# Minibinder variants against a type III effector

The target was a type III effector from Gammaproteobacteria, possibly a single domain of it.

Target sequence: MEALIHRLKTSPESIAFEKVIETINKHYDFSPAAFTNGLGNETLTNAIGTNEGSCRIFSFAKTHELSEAETLACFGNYYRIDVLQNPDNVDHMNIRNFMKYGWMSINFSTDPLMTKSA

Starting minibinder: SFSEEAIRATLAFFFATAPAMIREKLEERRRRGGGPDAEAEMRELLAAIVEQFFQLVETLRSGKPDDDV

Here is the predicted structure of the unmutated complex.
């Protein structure tokens, strides 16, 4: 885990989404949760059991107090390619909303990540 | 497919967030120093809430989860 967080700070463009999810699943148990992302007219409500990659990453990043940039890096090519290279598309709205509104607009119904017992 | 409990919890959470959405809009207006079209802005927010509700219901009804992100 510490190695991933170090790479997020030093080499964020090298981060693969799949490696982030693997690391989260290694250290946490996951319980699906609903969460909102965005403000006002653009608020996105994510149903329990949907967008579970976003659910994991936002909870993980909040727990470890990652910056908005470090959090976006966790999405890997979903962020760097799908979103950044296609600004007029409407896919991956959780990433696009987070770019616009940041941490103030992320609200979870329950905490989806629980530290595994030793 | 989504369980009945997951559907109920999702909808309950959605309706619990509407007051927060309204408060945030009012706070945003206050930061701007208000504005001439308060009623129009609130009508637009309400329309967005209703649209979100029907999109959420369709997701839950169809049992087709979105992409991973």
């Amino acid at each position: 885990m510490e190695a991933l967080i170090h790479r997020l700070k030093t080499s964020p463009e090298s981060i693969a989404f799949e490696k982030v999810i693997e690391t989260i699943n290694k250290h946490y148990d996951f319980s699906p949760a609903a969460f909102t992302n965005g403000l006002g007219n653009e608020t996105l409500t994510n149903a329990i059991g949907t967008n579970e990659g976003s659910c994991r990453i936002f909870s993980f990043a909040k727990t470890h107090e990652l910056s908005e940039a470090e959090t976006l890096a966790c999405f890997g090519n979903y962020y760097r390619i799908d979103v950044l290279q296609n600004p007029d598309n409407v896919d991956h709205m959780n990433i696009r909303n987070f770019m616009k509104y940041g941490w103030m607009s992320i609200n979870f119904s329950t905490d989806p990540l629980m530290t595994k017992s030793a | 497919s989504f369980s009945e409990e997951a559907i109920r919890a999702t909808l309950a959470f959605f309706f619990a967030t509407a007051p927060a959405m309204i408060r945030e809009k009012l706070e945003e207006r206050r930061r701007r120093g208000g504005g001439p079209d308060a009623e129009a802005e609130m009508r637009e927010l309400l329309a967005a809430i209703v649209e979100q509700f029907f999109q959420l219901v369709e997701t839950l009804r169809s049992g087709k989860p979105d992409d991973d992100v």

Every structure and binding outcome described here was computed, and none was measured.

## 1. Positions 37 and 44

The first variant made two changes in the binder's second helix: aspartate 37 to serine and glutamate 44 to serine. Asp37 had no steady contact with the target, and Glu44 only grazed the target's Asn41.

The pair was computed to be favorable, and the variant became the working design. Ser44 formed a hydrogen bond to Asn41, binder Met21 gained packing against target Gly40, and Ser37 stayed out of contact. A short hydroxyl side chain may fit beside this target loop better than a long acidic one, although neither serine was tested alone.

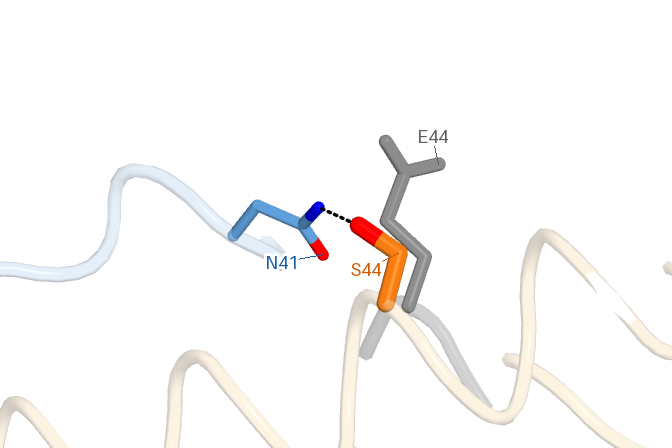
Glutamate 44 to serine beside target Asn41, with the old side chain gray, the new one orange and the target blue. Each close-up shows one of several predicted models, with close polar atoms joined by dashes; a bond that most other predictions lack is treated as absent in the text.

## 2. Position 69

The binder's last residue was changed, valine 69 to isoleucine. From the end of the tail, the valine had packed against target Phe17, Gly53, Phe75, Tyr78, His92 and Ile95.

The variant scored level with the working design and was not kept. Isoleucine held on to Phe17, Phe75, Tyr78 and Ile95, gave up Gly53 and His92, and made a backbone hydrogen bond to target Ser54. This largely aromatic pocket seemed to accept either branched hydrophobic residue.

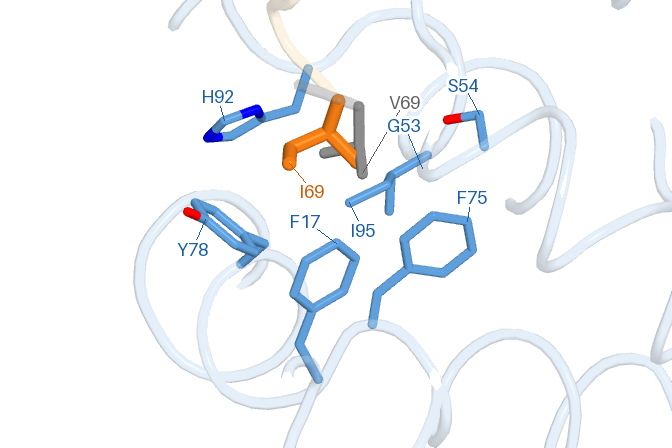
Valine 69 to isoleucine among target Phe17, Phe75, Tyr78 and His92.

## 3. Positions 6, 66 and 68

This variant combined alanine 6 to glutamine, aspartate 66 to threonine and aspartate 68 to arginine. Ala6, in the first helix, had rested on target Ile48. In the tail, Asp66 had packed on target Thr50, and Asp68 had brushed Asn51 through Ser54 and Tyr78.

The changes were predicted to be severely damaging and were dropped. No reliable binding pose emerged. Crowding at Ile48 or the charge reversal in the tail could have been responsible, but the effects could not be separated.

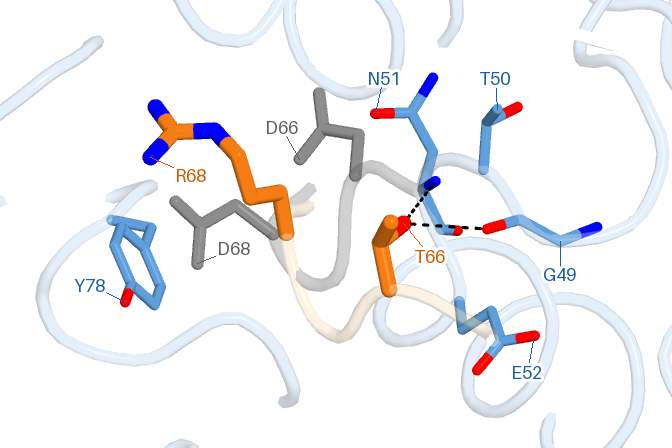
Aspartate 66 to threonine and aspartate 68 to arginine near target Thr50, Asn51, Glu52 and Tyr78.

## 4. Position 21

In the first helix, methionine 21 to phenylalanine replaced a side chain that had lain against target Gly40 and Thr43.

By the model, this variant was far less likely to bind, and Met21 was retained. The binder could no longer be placed with confidence. A flexible methionine can follow the contour of a loop, whereas a rigid ring probably could not fit the same space.

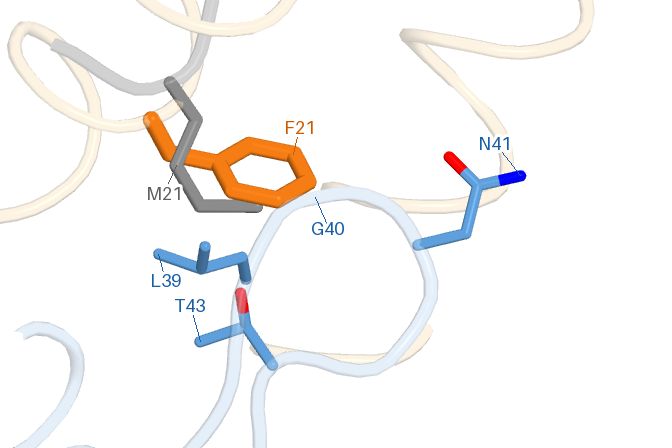
Methionine 21 to phenylalanine, laid onto the earlier pose near target Leu39, Gly40, Asn41 and Thr43.

## 5. Positions 29 and 69

Arginine 29 to leucine was paired with valine 69 to isoleucine. Arg29, in the first helix, had made no lasting target contact, while Val69 had occupied the aromatic pocket.

This variant scored far above the working design and replaced it. Ile69 packed on target Phe17, Phe75, Tyr78, His92 and Ile95, and binder Leu45 picked up target Asn41. Leu29 stayed off the interface. Since isoleucine alone had made no difference, the gain presumably needed Leu29, alone or in combination. The contacts did not explain its size.

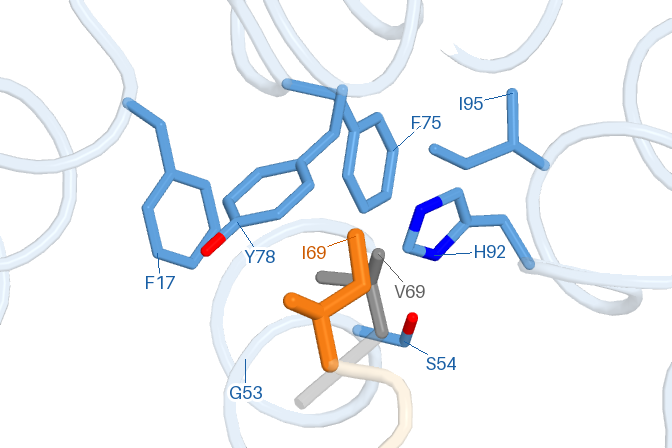
Valine 69 to isoleucine with target Phe17, Phe75, Tyr78, His92 and Ile95.

## 6. Positions 9, 13 and 56

The changes were alanine 9 to arginine, phenylalanine 13 to methionine and leucine 56 to histidine. In the first helix, Ala9 had just reached target Ile48, and Phe13 had covered Ala34, Phe35, Thr36, Phe108 and Ser109. Leu56, in the second helix, had packed on target Ala47.

The set was predicted to destabilize the complex greatly and was discarded. With no dependable pose, the cause remained open. Losing a broad aromatic contact was one candidate, and placing polar groups beside Ala47 and Ile48 was another.

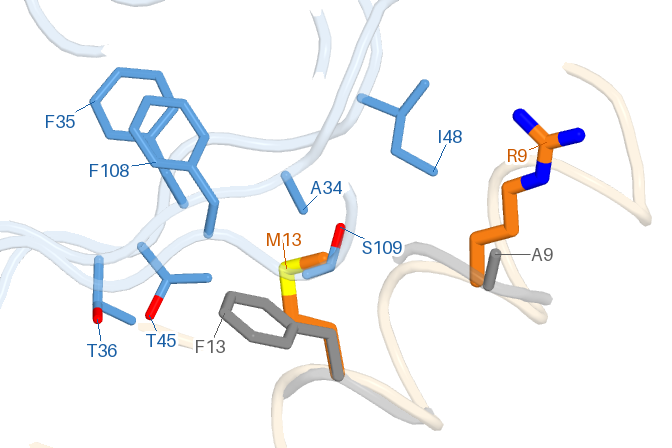
Phenylalanine 13 to methionine and alanine 9 to arginine, laid onto the earlier pose near target Phe35, Thr36, Ile48 and Phe108.

## 7. Position 2

Phenylalanine 2 to threonine altered the binder's N-terminal loop, where the ring had packed on target Gly49 and Thr50.

The change was computed to be highly unfavorable, so Phe2 stayed. Threonine made no steady contact with the target. Glycine leaves its backbone exposed for a flat ring to lie on, and the small polar replacement was probably unable to cover that surface.

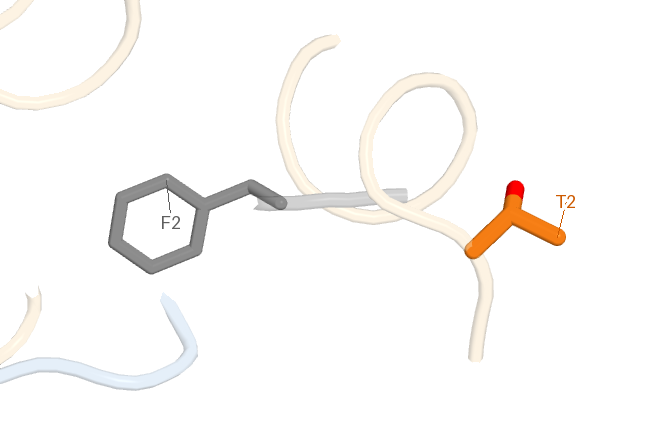
Phenylalanine 2 to threonine, with the old binder laid onto the new pose and no target residue near enough to draw.

## 8. Positions 10, 59 and 66

This variant carried threonine 10 to glutamate, threonine 59 to alanine and aspartate 66 to threonine. Thr10, in the first helix, had packed on target Ala47 and hydrogen-bonded to the backbone of Ile48. Thr59, in the second helix, had skimmed target Thr50, and Asp66 had no steady partner.

The variant scored far below the working design and was set aside. It gave no trustworthy pose. A long, charged glutamate would plausibly fit poorly in the place of Thr10, but the other changes may have contributed.

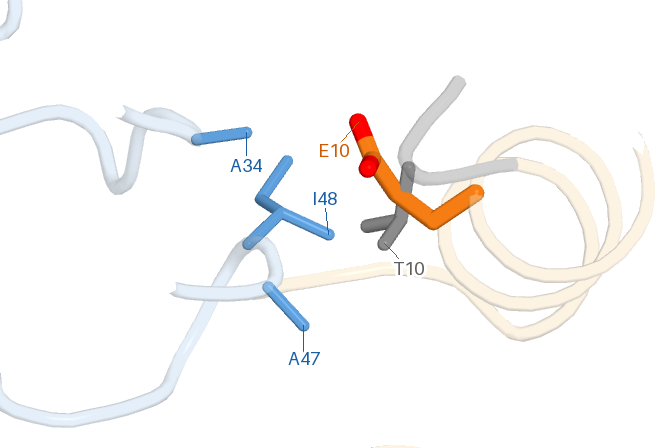
Threonine 10 to glutamate near target Ala34, Ala47 and Ile48.

## 9. Positions 10 and 69

Threonine 10 to alanine was tried with isoleucine 69 to valine. Thr10 had engaged target Ala47 and Ile48, and Ile69 had filled the pocket around target Phe75 and Tyr78.

The model made binding much less likely, and neither change was kept. The pose became uncertain. Valine had already served in that pocket, so suspicion fell on alanine, which lacks a hydroxyl to bond with the Ile48 backbone. This variant did not isolate that effect.

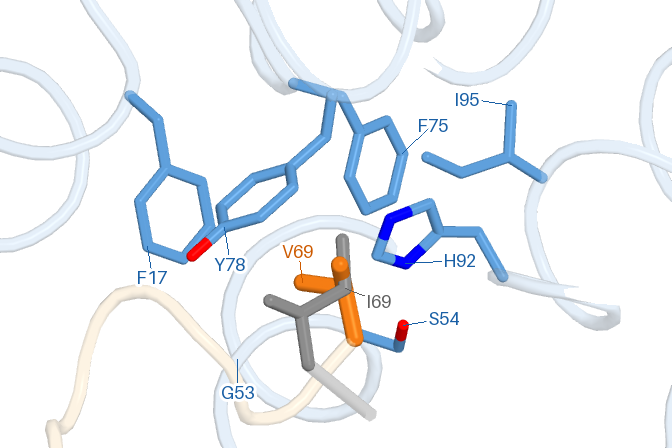
Isoleucine 69 to valine among target Phe17, Phe75, Tyr78 and His92.

## 10. Positions 13 and 66

Next came phenylalanine 13 to leucine with aspartate 66 to lysine. Phe13 had spanned the target strands bearing Phe35, Thr36 and Phe108, while Asp66 had no persistent contact.

The pair was predicted to be very damaging and was rejected. No convincing complex was modelled. Like methionine earlier, leucine may have covered the strands less well than a ring, though the charge reversal at position 66 could also have mattered.

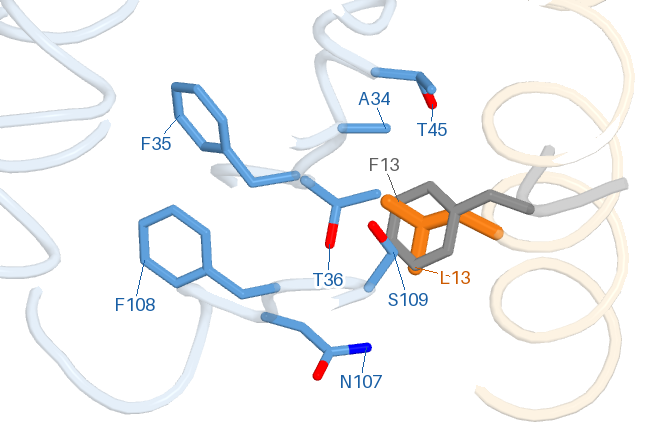
Phenylalanine 13 to leucine near target Ala34, Phe35, Thr36, Phe108 and Ser109.

## 11. Position 55

Glutamine 55 to glutamate added a negative charge to the second helix, at a site without steady target contact.

It was predicted to be tolerated but brought no gain, so the working design stood. Glu55 also stayed clear of the target, which probably explained the indifference. Binder Leu45 lost its packing on target Asn41 at no evident cost.

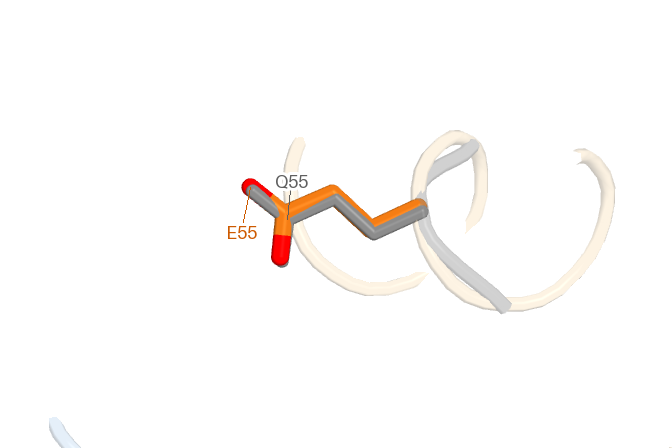
Glutamine 55 to glutamate, with no target residue near enough to draw.

## 12. Positions 2 and 56

Phenylalanine 2 to leucine was combined with leucine 56 to alanine. The old residues had packed on one target loop, Phe2 on Gly49 and Thr50, and Leu56 on Ala47.

Together they were computed to be strongly unfavorable and were not adopted. The binder had no well-defined placement. Both changes reduced the hydrophobic surface offered to that loop, and either or both may have caused the loss.

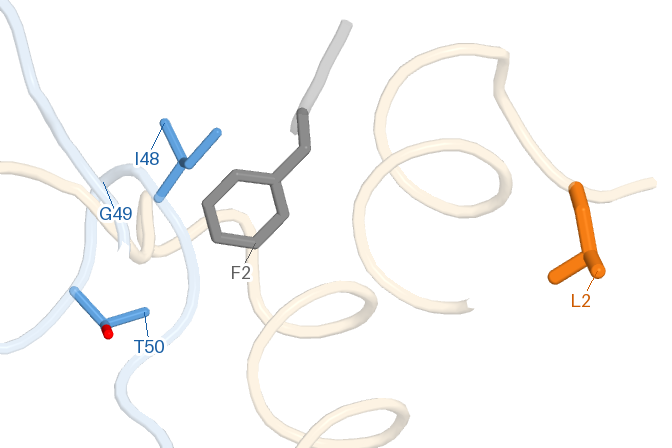
Phenylalanine 2 to leucine, laid onto the earlier pose near target Ile48, Gly49 and Thr50.

## 13. Position 19

The single change was proline 19 to alanine, within the first helix. The proline had made no steady contact with the target.

Alanine was predicted to be advantageous and entered the working design. It made no contact either, and two binder contacts disappeared, Leu45 with target Asn41 and Pro65 with target Thr50. The interface thus offered no explanation. Proline interrupts helical hydrogen bonding, so alanine may have steadied the helix that carries Thr10, Phe13 and Met21.

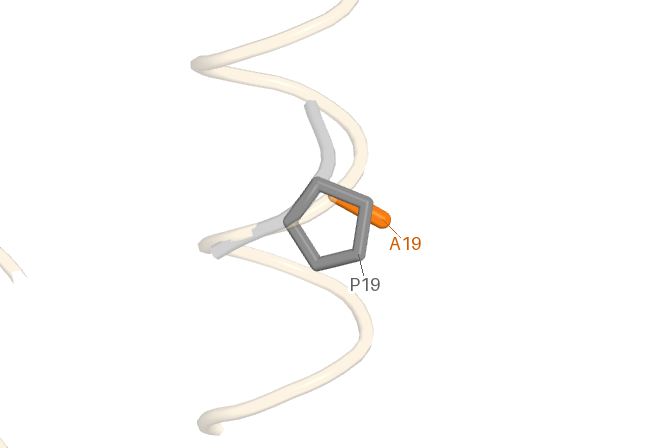
Proline 19 to alanine, with no target residue in drawing range.

## 14. Position 10

Threonine 10 to asparagine exchanged one small polar residue for another. The threonine had packed on target Ala47 and bonded to the Ile48 backbone.

The change was predicted to destabilize the complex markedly, and Thr10 was kept. Asn10 preserved both interactions and also packed on Ile48, while binder Phe13 and Gln52 gained contacts with target Thr45. However, binder Phe2 left Gly49 and Thr50, and Ala6 left Ile48. The longer side chain may have displaced the binder's N-terminal end, suggesting that shape mattered here as well as hydrogen bonding.

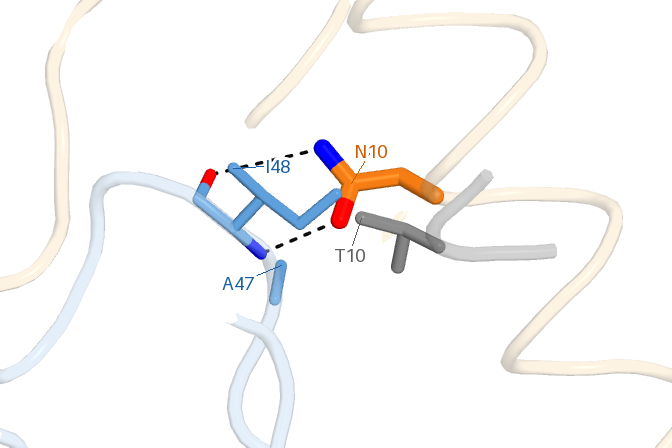
Threonine 10 to asparagine beside target Ala47 and Ile48.

## 15. Positions 36, 66 and 69

This variant joined proline 36 to glutamate, aspartate 66 to threonine and isoleucine 69 to valine. Pro36, in the second helix, had been out of contact. Asp66 had shared a backbone hydrogen bond with target Asn51, and Ile69 had packed on Phe17, Phe75, Tyr78 and His92.

By the model, binding was about as likely as before, and the changes were not carried forward. Val69 kept the same partners, again suggesting a pocket that took either residue. Glu36 and Thr66 made no steady contacts, and binder Asp68 lost its packing on target His92.

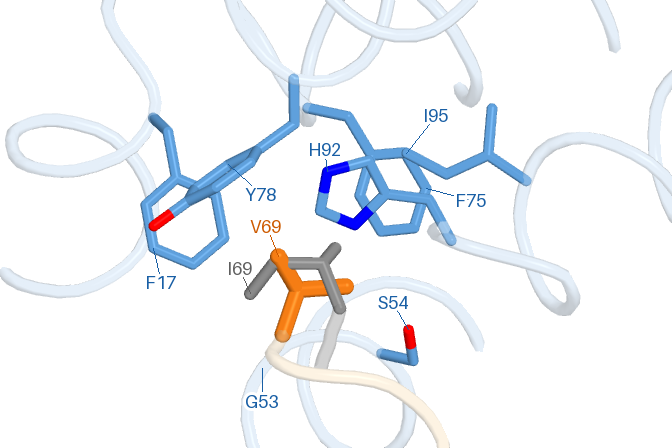
Isoleucine 69 to valine with target Phe17, Phe75, Tyr78 and His92.

## 16. Position 66

Aspartate 66 to threonine was tested alone. This tail residue had been bonded, backbone to backbone, to target Asn51.

The change was computed to be neutral, leaving the working design as it was. Thr66 had no steady contact, so the bond appeared dispensable. This also made Thr66 an unlikely cause of the losses in variants 3 and 8.

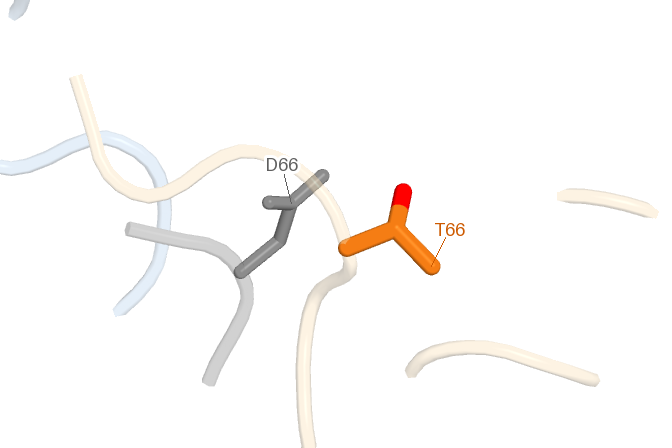
Aspartate 66 to threonine, with the old binder laid onto the new pose and no target residue close enough to show.

## 17. Positions 26, 55 and 66

The changes were leucine 26 to arginine in the first helix, glutamine 55 to glutamate and aspartate 66 to threonine. Only Asp66 had held a steady target contact, through its backbone bond to Asn51.

The combination was predicted to stabilize the complex and became the working design. Thr66 now hydrogen-bonded to Asn51, while Arg26 and Glu55 remained off the interface. Glu55 and Thr66 had each been neutral alone, which pointed to Arg26 or a joint effect. The contacts did not settle which.

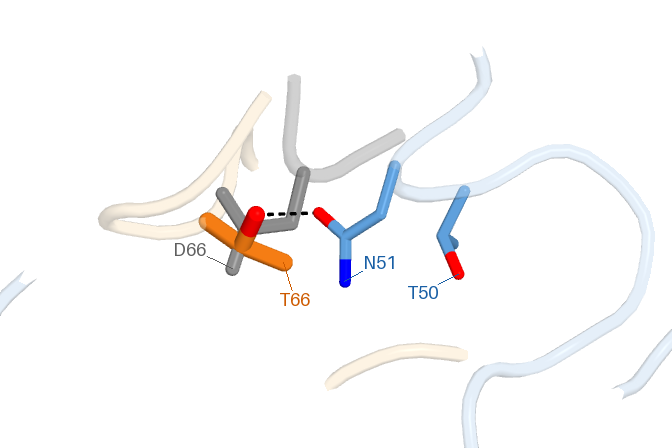
Aspartate 66 to threonine near target Thr50 and Asn51.

## 18. Positions 6, 45 and 52

This variant comprised alanine 6 to methionine, leucine 45 to serine and glutamine 52 to threonine. Ala6 had packed on target Ile48. From the second helix, Leu45 had touched target Gly40, and Gln52 had packed on Thr43 and bonded to the backbones of Asn41 and Thr43.

It scored far below the working design and was abandoned. Met6 still packed on Ile48, but Ser45 only grazed Asn41 and Thr52 scarcely reached target Thr45. Binder Thr17 lost target Thr36, and Met21 lost Thr43. The shorter side chains probably loosened the hold on this loop, though no change was isolated.

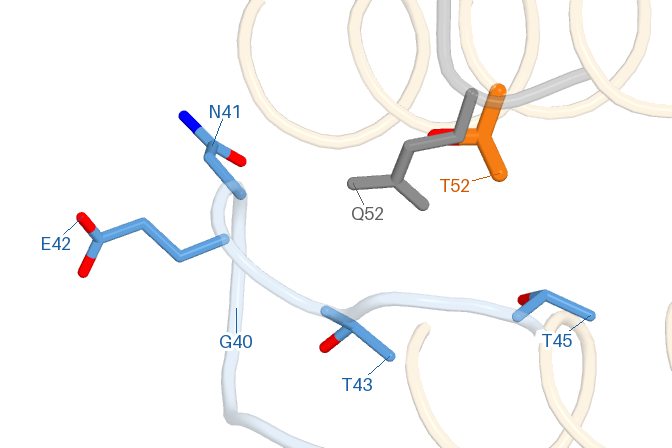
Glutamine 52 to threonine near target Gly40, Asn41, Glu42, Thr43 and Thr45.

## The final design

Variant 17 was the best overall, with a confidently predicted interface and a computed ranking far above the start. It carried Ala19, Arg26, Leu29, Ser37, Ser44, Glu55, Thr66 and Ile69.

Final sequence: SFSEEAIRATLAFFFATAAAMIREKREELRRRGGGPSAEAEMRSLLAAIVEQFFELVETLRSGKPTDDI

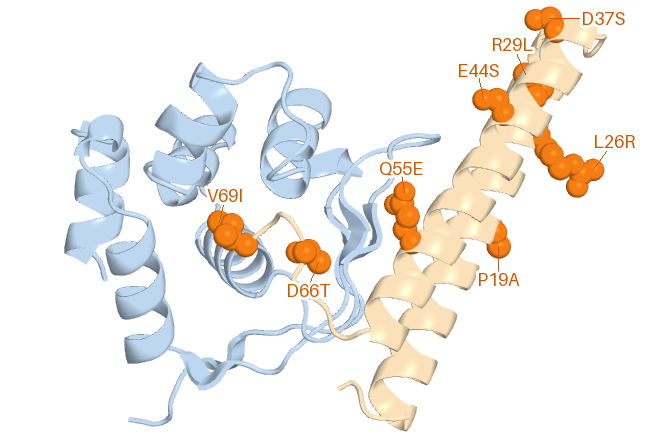
The final complex, with the target pale blue, the binder pale orange and side chains that differ from the start as orange spheres.

## What the predictions favored for this target

The predictions favored keeping binder Phe2 on target Gly49 and Thr50, the compact Thr10 against Ala47 and the Ile48 backbone, and the flexible Met21 on Gly40 and Thr43. Single changes to threonine, asparagine and phenylalanine, respectively, were each computed to be very costly.

Combined changes gave weaker support for an aromatic ring at binder position 13 over the target's strands, a small residue at 6 and leucine at 56. They likewise favored Ser44, Leu45 and the long, hydrogen-bonding Gln52 along the target's Gly40 to Thr43 loop.

In the binder's tail, the model accepted valine or isoleucine at 69 for the aromatic pocket, and aspartate or threonine at 66. The final Asp68 hydrogen-bonded to target Asn94. Variants with a positive charge at 66 or 68 fared poorly, though always alongside other changes.

Away from the interface, the predictions favored alanine over proline within the first helix and, less certainly, Arg26 and Leu29. They argued against shrinking the hydrophobic anchors or enlarging the closely fitted side chains at 10 and 21.